# Designing a minibinder against Replication protein A

The target is the Replication protein A 70 kDa DNA-binding subunit from Ostreidae.

Target sequence: MDENVVRKFTNPPMVDELGRIASLDNKMRVSVKGEVSNVSGIIETNETKRKIVTLSDGNATVDVKLWGELASLRIFSGSVVEISCVHVDLYQGRRSLNSSASTKVKNIDVEDEFSGVIDGVSFDESNTSILINDEMLSCSTEQLSDIFPGGVFAENKHVKGRKRRSVITVLEEDVVAMVAEDVDKMVAVVGEDKLPEDELLGEDKEEKDIDNEAEEKLFKIESV

Starting binder: SSLLDKLKPKIKINGPLFILKIKEGYVMKIDNPDKKKLKVVEKVVEEYKKKGYEIKLEYDSKNTVTVNLPRDQSDVLQELQEKVMSA

Here is the predicted structure of the unmutated complex.
């Protein structure tokens, strides 16, 4: 059991819920992540300097004291960061986190591209969210109305865009994906002209018996 | 993020109105509907039940209402959404 002590302390565990920090032992080593809700000025003395960053995960907050060179980092309110290798500082019943020599601050609020089909929507007063690729991403009602007329959900809407964490920054229809899907359905026609049994008819009979509708539609796709 | 996908939490339902397409059809959840919204949902569901549609309305003890609609009933879903949002 104690043979792994070195490995346990070189990779402190990520605390997924900031509220759990209130119950951790003093000096326990952890890593945290969250949205920066406040950043102090640099607090400097002759011997030390520090910056206090407040992290939030929506339910709880915690103050992180960044010492020394880390106090000079530019950290913005509203950004999402991961702060590794900090330790619990229990003072007068309140818990905060202190940086260490191994502490790193990483901005994890990077903008990513996404694309897919909207499988669900959630509505709130001023914001909406869409379900795409098994993720709930928030967007504005204006962004949603650009995709769904009148804000009314419809299936099989292909979209693409950019997101920062779970917030959509760009949302637009993926016209190429919708057109490609339609073309693939049309190209499923028999490929060879020469052949008899698989015939132009392919699944056979349907082309002859459906000359009302399917054949009119086939004529429409010729110009594609 | 393959690791996050394996540990991804269940989809959270938030806000007063949530619409989801599933394999079997559609789910509409309405959190804490007022009496006007609830009457609209009940009226629309009852009208389509009389037409033979297999629509199911469920009540949660916490004032959440869930409507389950069968496959490809997008017209009914859109009518429900429009009426609930305008009620």
């Amino acid at each position: 059991m104690d043979e792994n002590v070195v490995r346990k302390f070189t990779n402190p565990p990520m605390v997924d819920e900031l509220g759990r920090i209130a119950s951790l032992d003093n000096k326990m080593r952890v890593s945290v992540k969250g949205e920066v809700s406040n950043v102090s000025g640099i607090i400097e003395t002759n011997e030390t300097k520090r910056k206090i960053v407040t992290l939030s995960d929506g339910n709880a907050t915690v103050d992180v004291k960044l010492w020394g060179e880390l106090a000079s980092l530019r950290i913005f309110s509203g950004s999402v960061v991961e702060i590794s290798c900090v330790h619990v500082d229990l003072y007068q019943g309140r818990r905060s986190l202190n940086s260490s020599a191994s502490t790193k601050v990483k901005n994890i609020d990077v903008e990513d591209e996404f694309s897919g089909v909207i499988d669900g929507v959630s509505f709130d007063e001023s914001n909406t969210s869409i379900l795409i690729n098994d993720e709930m991403l928030s967007c504005s009602t204006e962004q949603l109305s650009d995709i769904f007329p009148g804000g009314v959900f419809a299936e099989n809407k292909h979209v693409k865009g950019r997101k920062r964490r779970s917030v959509i920054t760009v949302l637009e229809e993926d016209v190429v994906a919708m057109v490609a899907e339609d073309v693939d359905k049309m190209v499923a026609v028999v490929g060879e002209d020469k052949l008899p049994e698989d015939e132009l008819l392919g699944e056979d009979k349907e082309e002859k018996d459906i000359d009302n509708e399917a054949e009119e539609k086939l004529f429409k796709i010729e110009s594609v | 993020s393959s690791l996050l996908d394996k540990l991804k939490p269940k989809i959270k339902i938030n806000g007063p109105l949530f619409i989801l397409k599933i394999k079997e059809g559609y789910v509409m959840k309405i959190d804490n509907p007022d009496k006007k919204k609830l009457k609209v949902v009940e009226k629309v569901v009852e009208e389509y039940k009389k037409k033979g549609y297999e629509i199911k309305l469920e009540y949660d003890s916490k004032n959440t209402v869930t409507v389950n609609l069968p496959r490809d009933q997008s017209d009914v879903l859109q009518e429900l959404q429009e009426k609930v949002m305008s009620a």

All structures and effects on binding described here come from computation, and none has been measured.

1. Modelling of Y26F with S74E against the target places the mutant above the starting design. In the binder's second strand, Phe26 lies against target Phe153 and Glu155 as Tyr26 did, but lacks the hydroxyl that hydrogen-bonded to Glu155. In the third helix, Ser74 had no lasting contact, whereas Glu74 reaches target Ala154 and Glu155 and hydrogen-bonds to the Glu155 backbone. These additions may outweigh the cost of bringing two negative charges together, though neither change can be credited alone. Both carry forward, making this mutant the current lead.

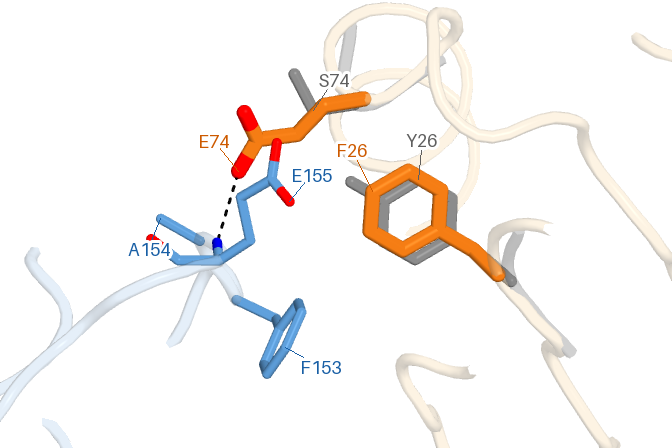
Y26F and S74E beside target Phe153, Ala154 and Glu155, with old side chains in gray, new ones in orange and target residues in blue. In every panel, a dashed line is a polar contact in that particular model; the text follows the consensus of the predictions, so the two can differ.

2. Next is K12Q, and the predicted verdict is a loss. Lys12, in a binder loop, only grazes target Met136, and Gln12 holds no contact at all. Elsewhere, binder Gln81 gains a contact with target Phe123 while binder Lys21 loses one with Phe153. These small differences do not clearly explain the result. Lys12 stays.

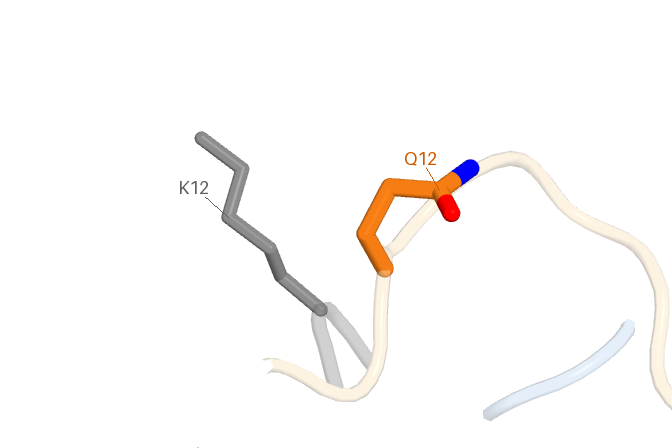
K12Q, with the old binder laid onto the new pose and no target residue near enough to draw.

3. Should P16S be adopted, the target is expected to be held more tightly. Pro16, in the binder's first strand, rests on target Asp124, while Ser16 only brushes Phe123 and Asp124. Binder Asn14 also loses its backbone hydrogen bond to target Ser122, so the contacts do not account for the gain. Proline restricts the backbone and suits strands poorly, and removing it may let this strand settle more comfortably. The current lead now carries P16S, Y26F and S74E.

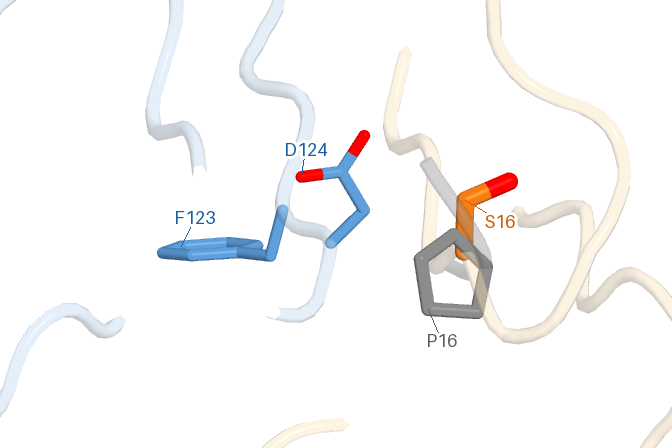
P16S near target Phe123 and Asp124, with the old binder laid onto the new pose.

4. The L17I mutant is predicted to bind on par with the current lead. Leu17, in the first strand, pairs backbone to backbone with target Phe123 and also leans its side chain against that residue. Ile17 keeps the hydrogen bond but loses the side-chain contact, and the binder sits a little differently. This suggests that the leucine's own contact is dispensable. With nothing gained, Leu17 stays.

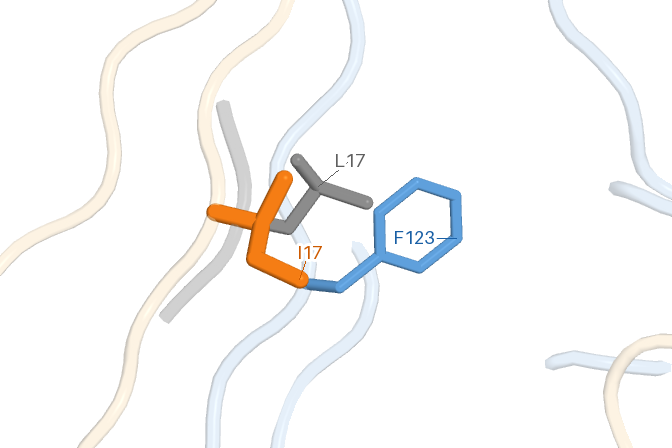
L17I beside target Phe123.

5. Modelling of Q81E places it far below the current lead. Gln81, in the third helix, touches target Val152 and hydrogen-bonds to the backbone of Gly151 and Phe153. With Glu81, no reliable binding arrangement emerges. Glutamate has nearly the shape of glutamine, but it is charged and its side chain cannot donate a hydrogen bond. The likely lesson is that this target loop needs a neutral partner able to donate to its backbone. Gln81 is kept.

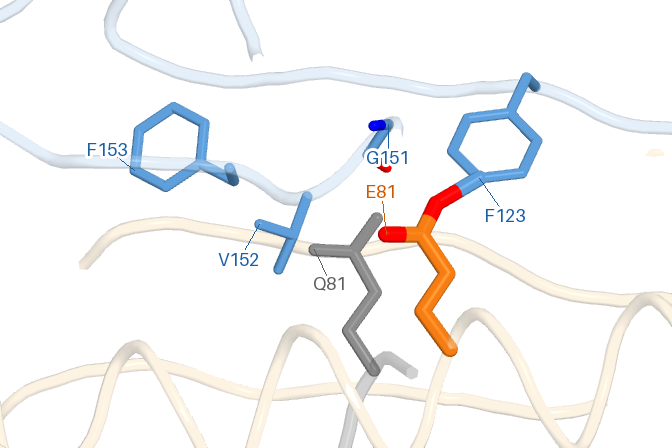
Q81E with target Phe123, Gly151, Val152 and Phe153.

6. For L17S with K21H, the computed verdict is a large loss. Both positions lie in the first strand, where Leu17 pairs with target Phe123 and Lys21 with Asp119. Lys21 also lies along target Phe153 and Glu155, forming a salt bridge with the latter. The mutant cannot be placed on the target with confidence. Serine offers little nonpolar surface, and histidine is shorter than lysine and mostly uncharged, so either could be responsible. Neither is kept.

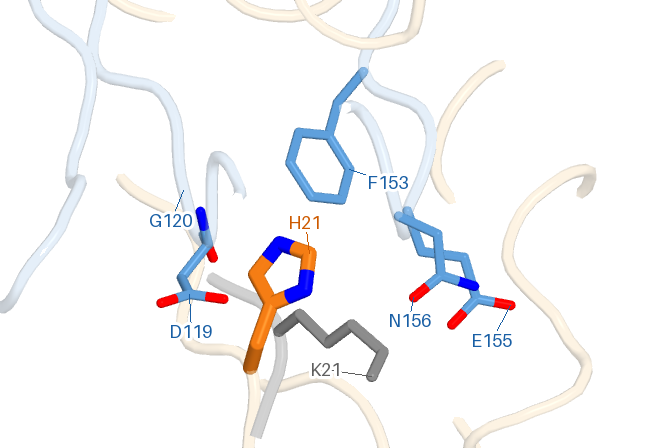
K21H laid onto the earlier design's pose, near target Asp119, Gly120, Phe153, Glu155 and Asn156.

7. Should G15N and K21R be adopted, the predicted hold on the target stays about the same. In the first strand, Gly15 skims target Phe123 and Asp124, and Asn15 skims only Phe123. Arg21 keeps the backbone bond to target Asp119 and still touches Glu155, but gives up the salt bridge and the Phe153 contact. The binder moves, and its Ile13 meets target Asp124, which may offset those losses. The current lead is unchanged.

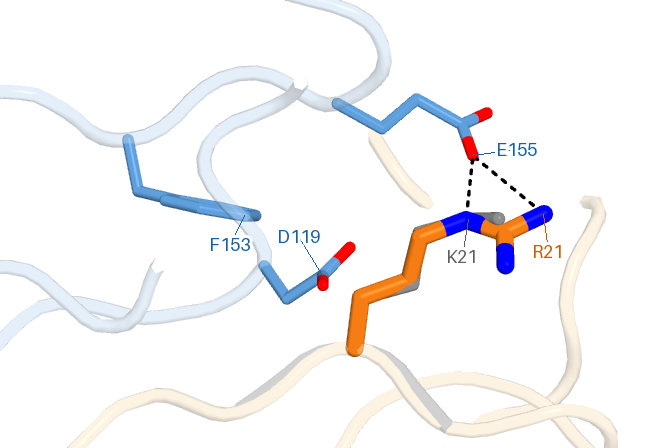
K21R near target Asp119, Phe153 and Glu155, with the old binder laid onto the new pose.

8. The mutant combining K21R and E82K is expected to bind about as well as the current lead. Here Arg21 keeps the backbone bond and the contacts with target Phe153 and Glu155, but its salt bridge goes to Asp119 instead. In the third helix, Lys82 touches target Val152 just as Glu82 did, despite the reversed charge. The binder repositions, and its Glu74 no longer rests against target Glu155. A long, positive residue at position 21 apparently can use either acidic neighbour. Neither change is retained.

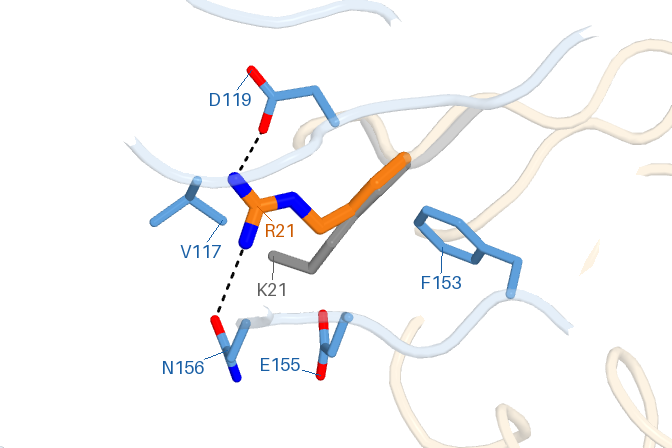
K21R among target Val117, Asp119, Phe153, Glu155 and Asn156.

9. Modelling of I19L with E82Q places the mutant level with the current lead. Leu19 reproduces what Ile19 does in the first strand, pairing with the backbone of target Val121 and nestling against Val121 and Phe153. An aliphatic side chain of the same size seems to suit this hydrophobic patch equally well. Binder Gln82 still touches target Val152. The binder settles differently and its Lys21 loses the salt bridge to Glu155, suggesting that this bridge is not essential. The current lead stands.

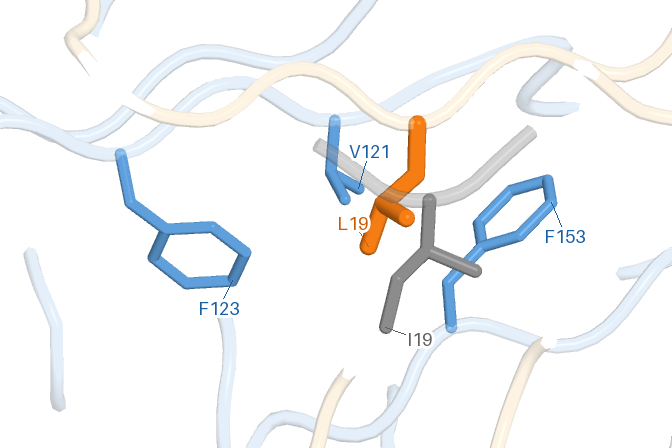
I19L with target Val121, Phe123 and Phe153.

10. With Q78Y, the predicted verdict is a heavy loss. Gln78, in the third helix, touches target Val152 and hydrogen-bonds to the backbone of Phe153. Tyr78 touches Val152 and Ala154 but lacks that bond. Binder Gln81 also loses its bond to target Gly151, and binder Glu82 parts from Val152. New contacts, from binder Gln81 to Phe153 and from binder Met85 to Gly151, do not compensate. The bulky ring probably disturbs the helix's hydrogen bonding to the target loop. Gln78 stays.

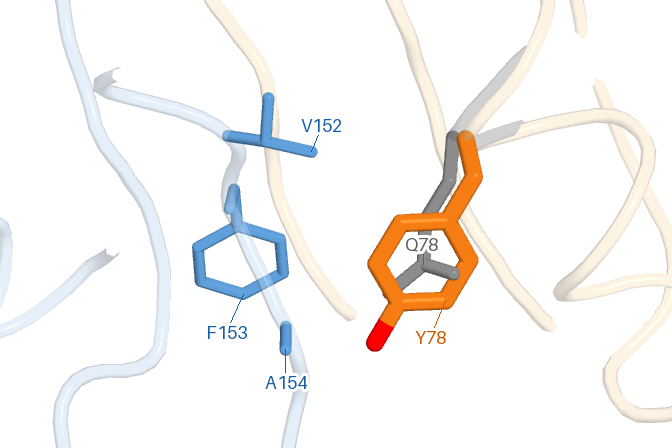
Q78Y near target Val152, Phe153 and Ala154, with the old binder laid onto the new pose.

11. Should L20D be adopted, the target is predicted to be held much more weakly. Leu20 and Asp20 alike make only glancing contact with target Asp119, Gly120 and Leu131, so the contacts say little, although the binder does move. Aspartate is a poor strand former and brings negative charge near target Asp119, and either effect could unsettle the binder's first strand. Leu20 is kept.

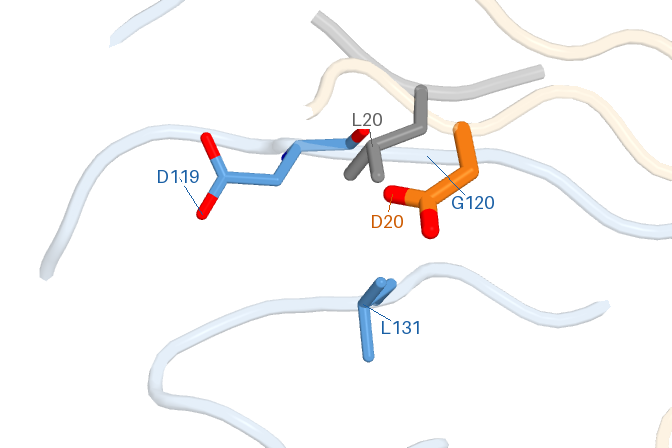
L20D near target Asp119, Gly120 and Leu131.

12. The mutant with S16T and F18Y is expected to match the current lead in binding. In the first strand, Thr16 rests on target Asp124, which Ser16 only brushed, and Tyr18 lies against target Ser122 as Phe18 did. The binder's placement alters, but neither the extra methyl nor the extra hydroxyl shows a clear benefit in this pairing. Neither change carries forward.

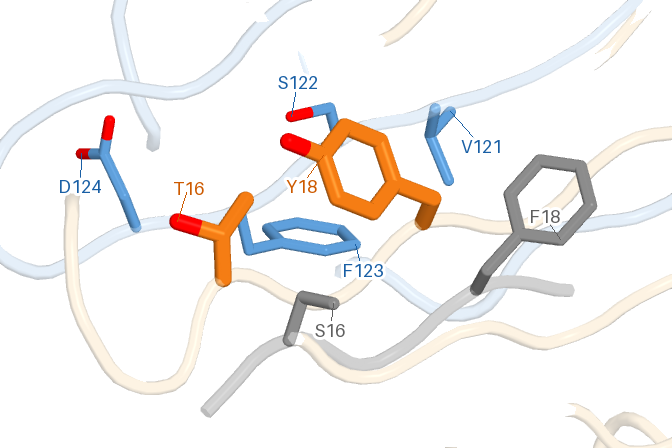
F18Y and S16T with target Val121, Ser122, Phe123 and Asp124.

13. Modelling of I19V with Q81A puts the mutant far beneath the current lead, with no dependable bound structure. Binder Val19 has one carbon fewer than Ile19 to offer target Val121 and Phe153. Binder Ala81 cannot make the side-chain hydrogen bonds of Gln81 to target Gly151 and Phe153. The result agrees with Q81E, but the valine may contribute too. Both changes are discarded.

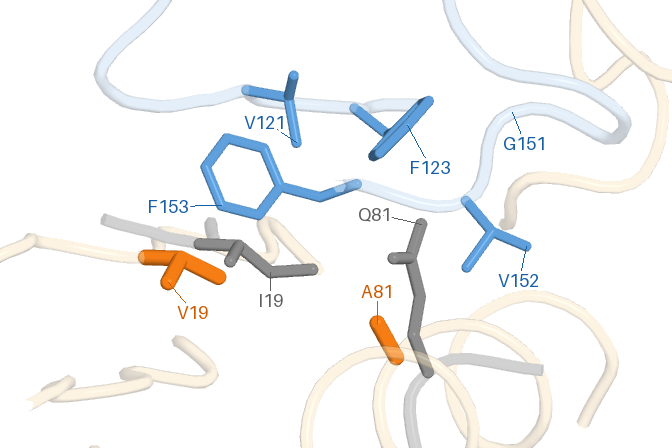
I19V and Q81A laid onto the earlier design's pose, near target Val121, Phe123, Gly151, Val152 and Phe153.

14. For L17M with E82K, the computed verdict is neutral. Binder Met17, like Ile17 earlier, keeps the backbone bond to target Phe123 without the side-chain contact, and binder Met85 also loses touch with Phe123. Binder Lys82 again meets target Val152. That contact probably relies on the carbon stem shared by glutamate, glutamine and lysine. The current lead remains as it is.

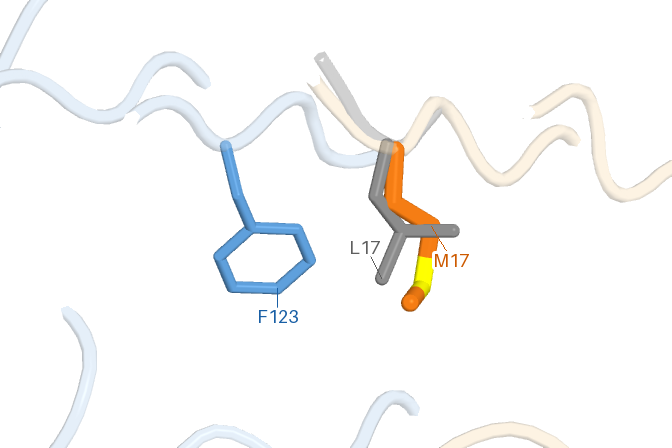
L17M beside target Phe123, with the old binder laid onto the new pose.

15. The mutant with I19K and K21L is predicted to bind far more weakly than the current lead, and its position on the target is uncertain. Binder Lys19 would bring a charge to the hydrophobic patch that Ile19 covers, at target Val121 and Phe153. Binder Leu21 would remove the positive charge that Lys21 holds near target Asp119 and Glu155. Both are plausible causes, and they cannot be separated here. Neither change is kept.

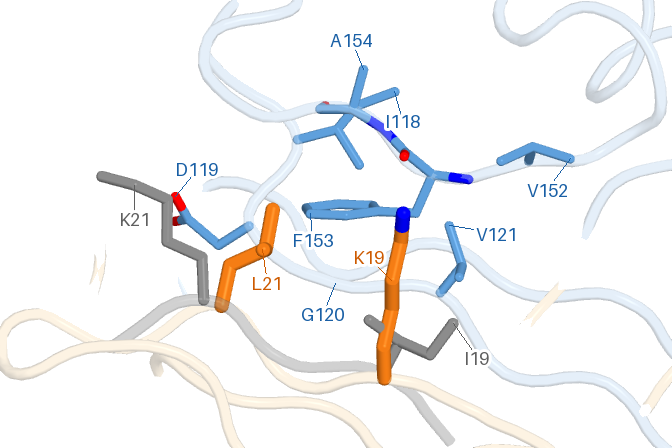
K21L and I19K laid onto the earlier design's pose, near target Ile118, Asp119, Gly120, Val121, Val152, Phe153 and Ala154.

The best design overall is mutant 3, carrying P16S, Y26F and S74E. It is predicted to bind far better than the starting design, with a confidently modelled interface.

Final binder: SSLLDKLKPKIKINGSLFILKIKEGFVMKIDNPDKKKLKVVEKVVEEYKKKGYEIKLEYDSKNTVTVNLPRDQEDVLQELQEKVMSA

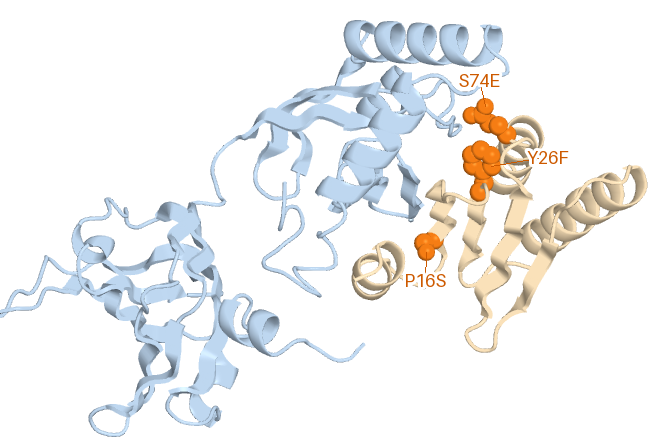
The final complex, with the target in pale blue, the binder in pale orange and side chains that differ from the start as orange spheres.

The predictions favor a binder that grips this target in two ways. The first is strand pairing, with binder positions 17, 19 and 21 bonded to the backbone of target Phe123, Val121 and Asp119. Here they favor a hydrophobic residue at 17, isoleucine or leucine at 19, and lysine or arginine at 21. Position 18 accepts either aromatic residue tried, position 16 does better with serine than proline, and position 20 does far better with leucine than aspartate.

The second is a helix along the target loop from Gly151 to Glu155. Binder Gln78 and Gln81 supply neutral amides that bond to the loop's backbone, and Glu74, introduced together with Phe26, adds another such bond. Binder Ile19, Phe26 and Leu77 surround target Phe153 with nonpolar surface, while position 82 tolerates long side chains of either charge or none.

The predictions argue against tyrosine at binder position 78, glutamate at 81, aspartate at 20 and, less strongly, replacing Lys12 with glutamine. Serine at 17, valine or lysine at 19, histidine or leucine at 21 and alanine at 81 also call for caution, although each fared badly only alongside another change.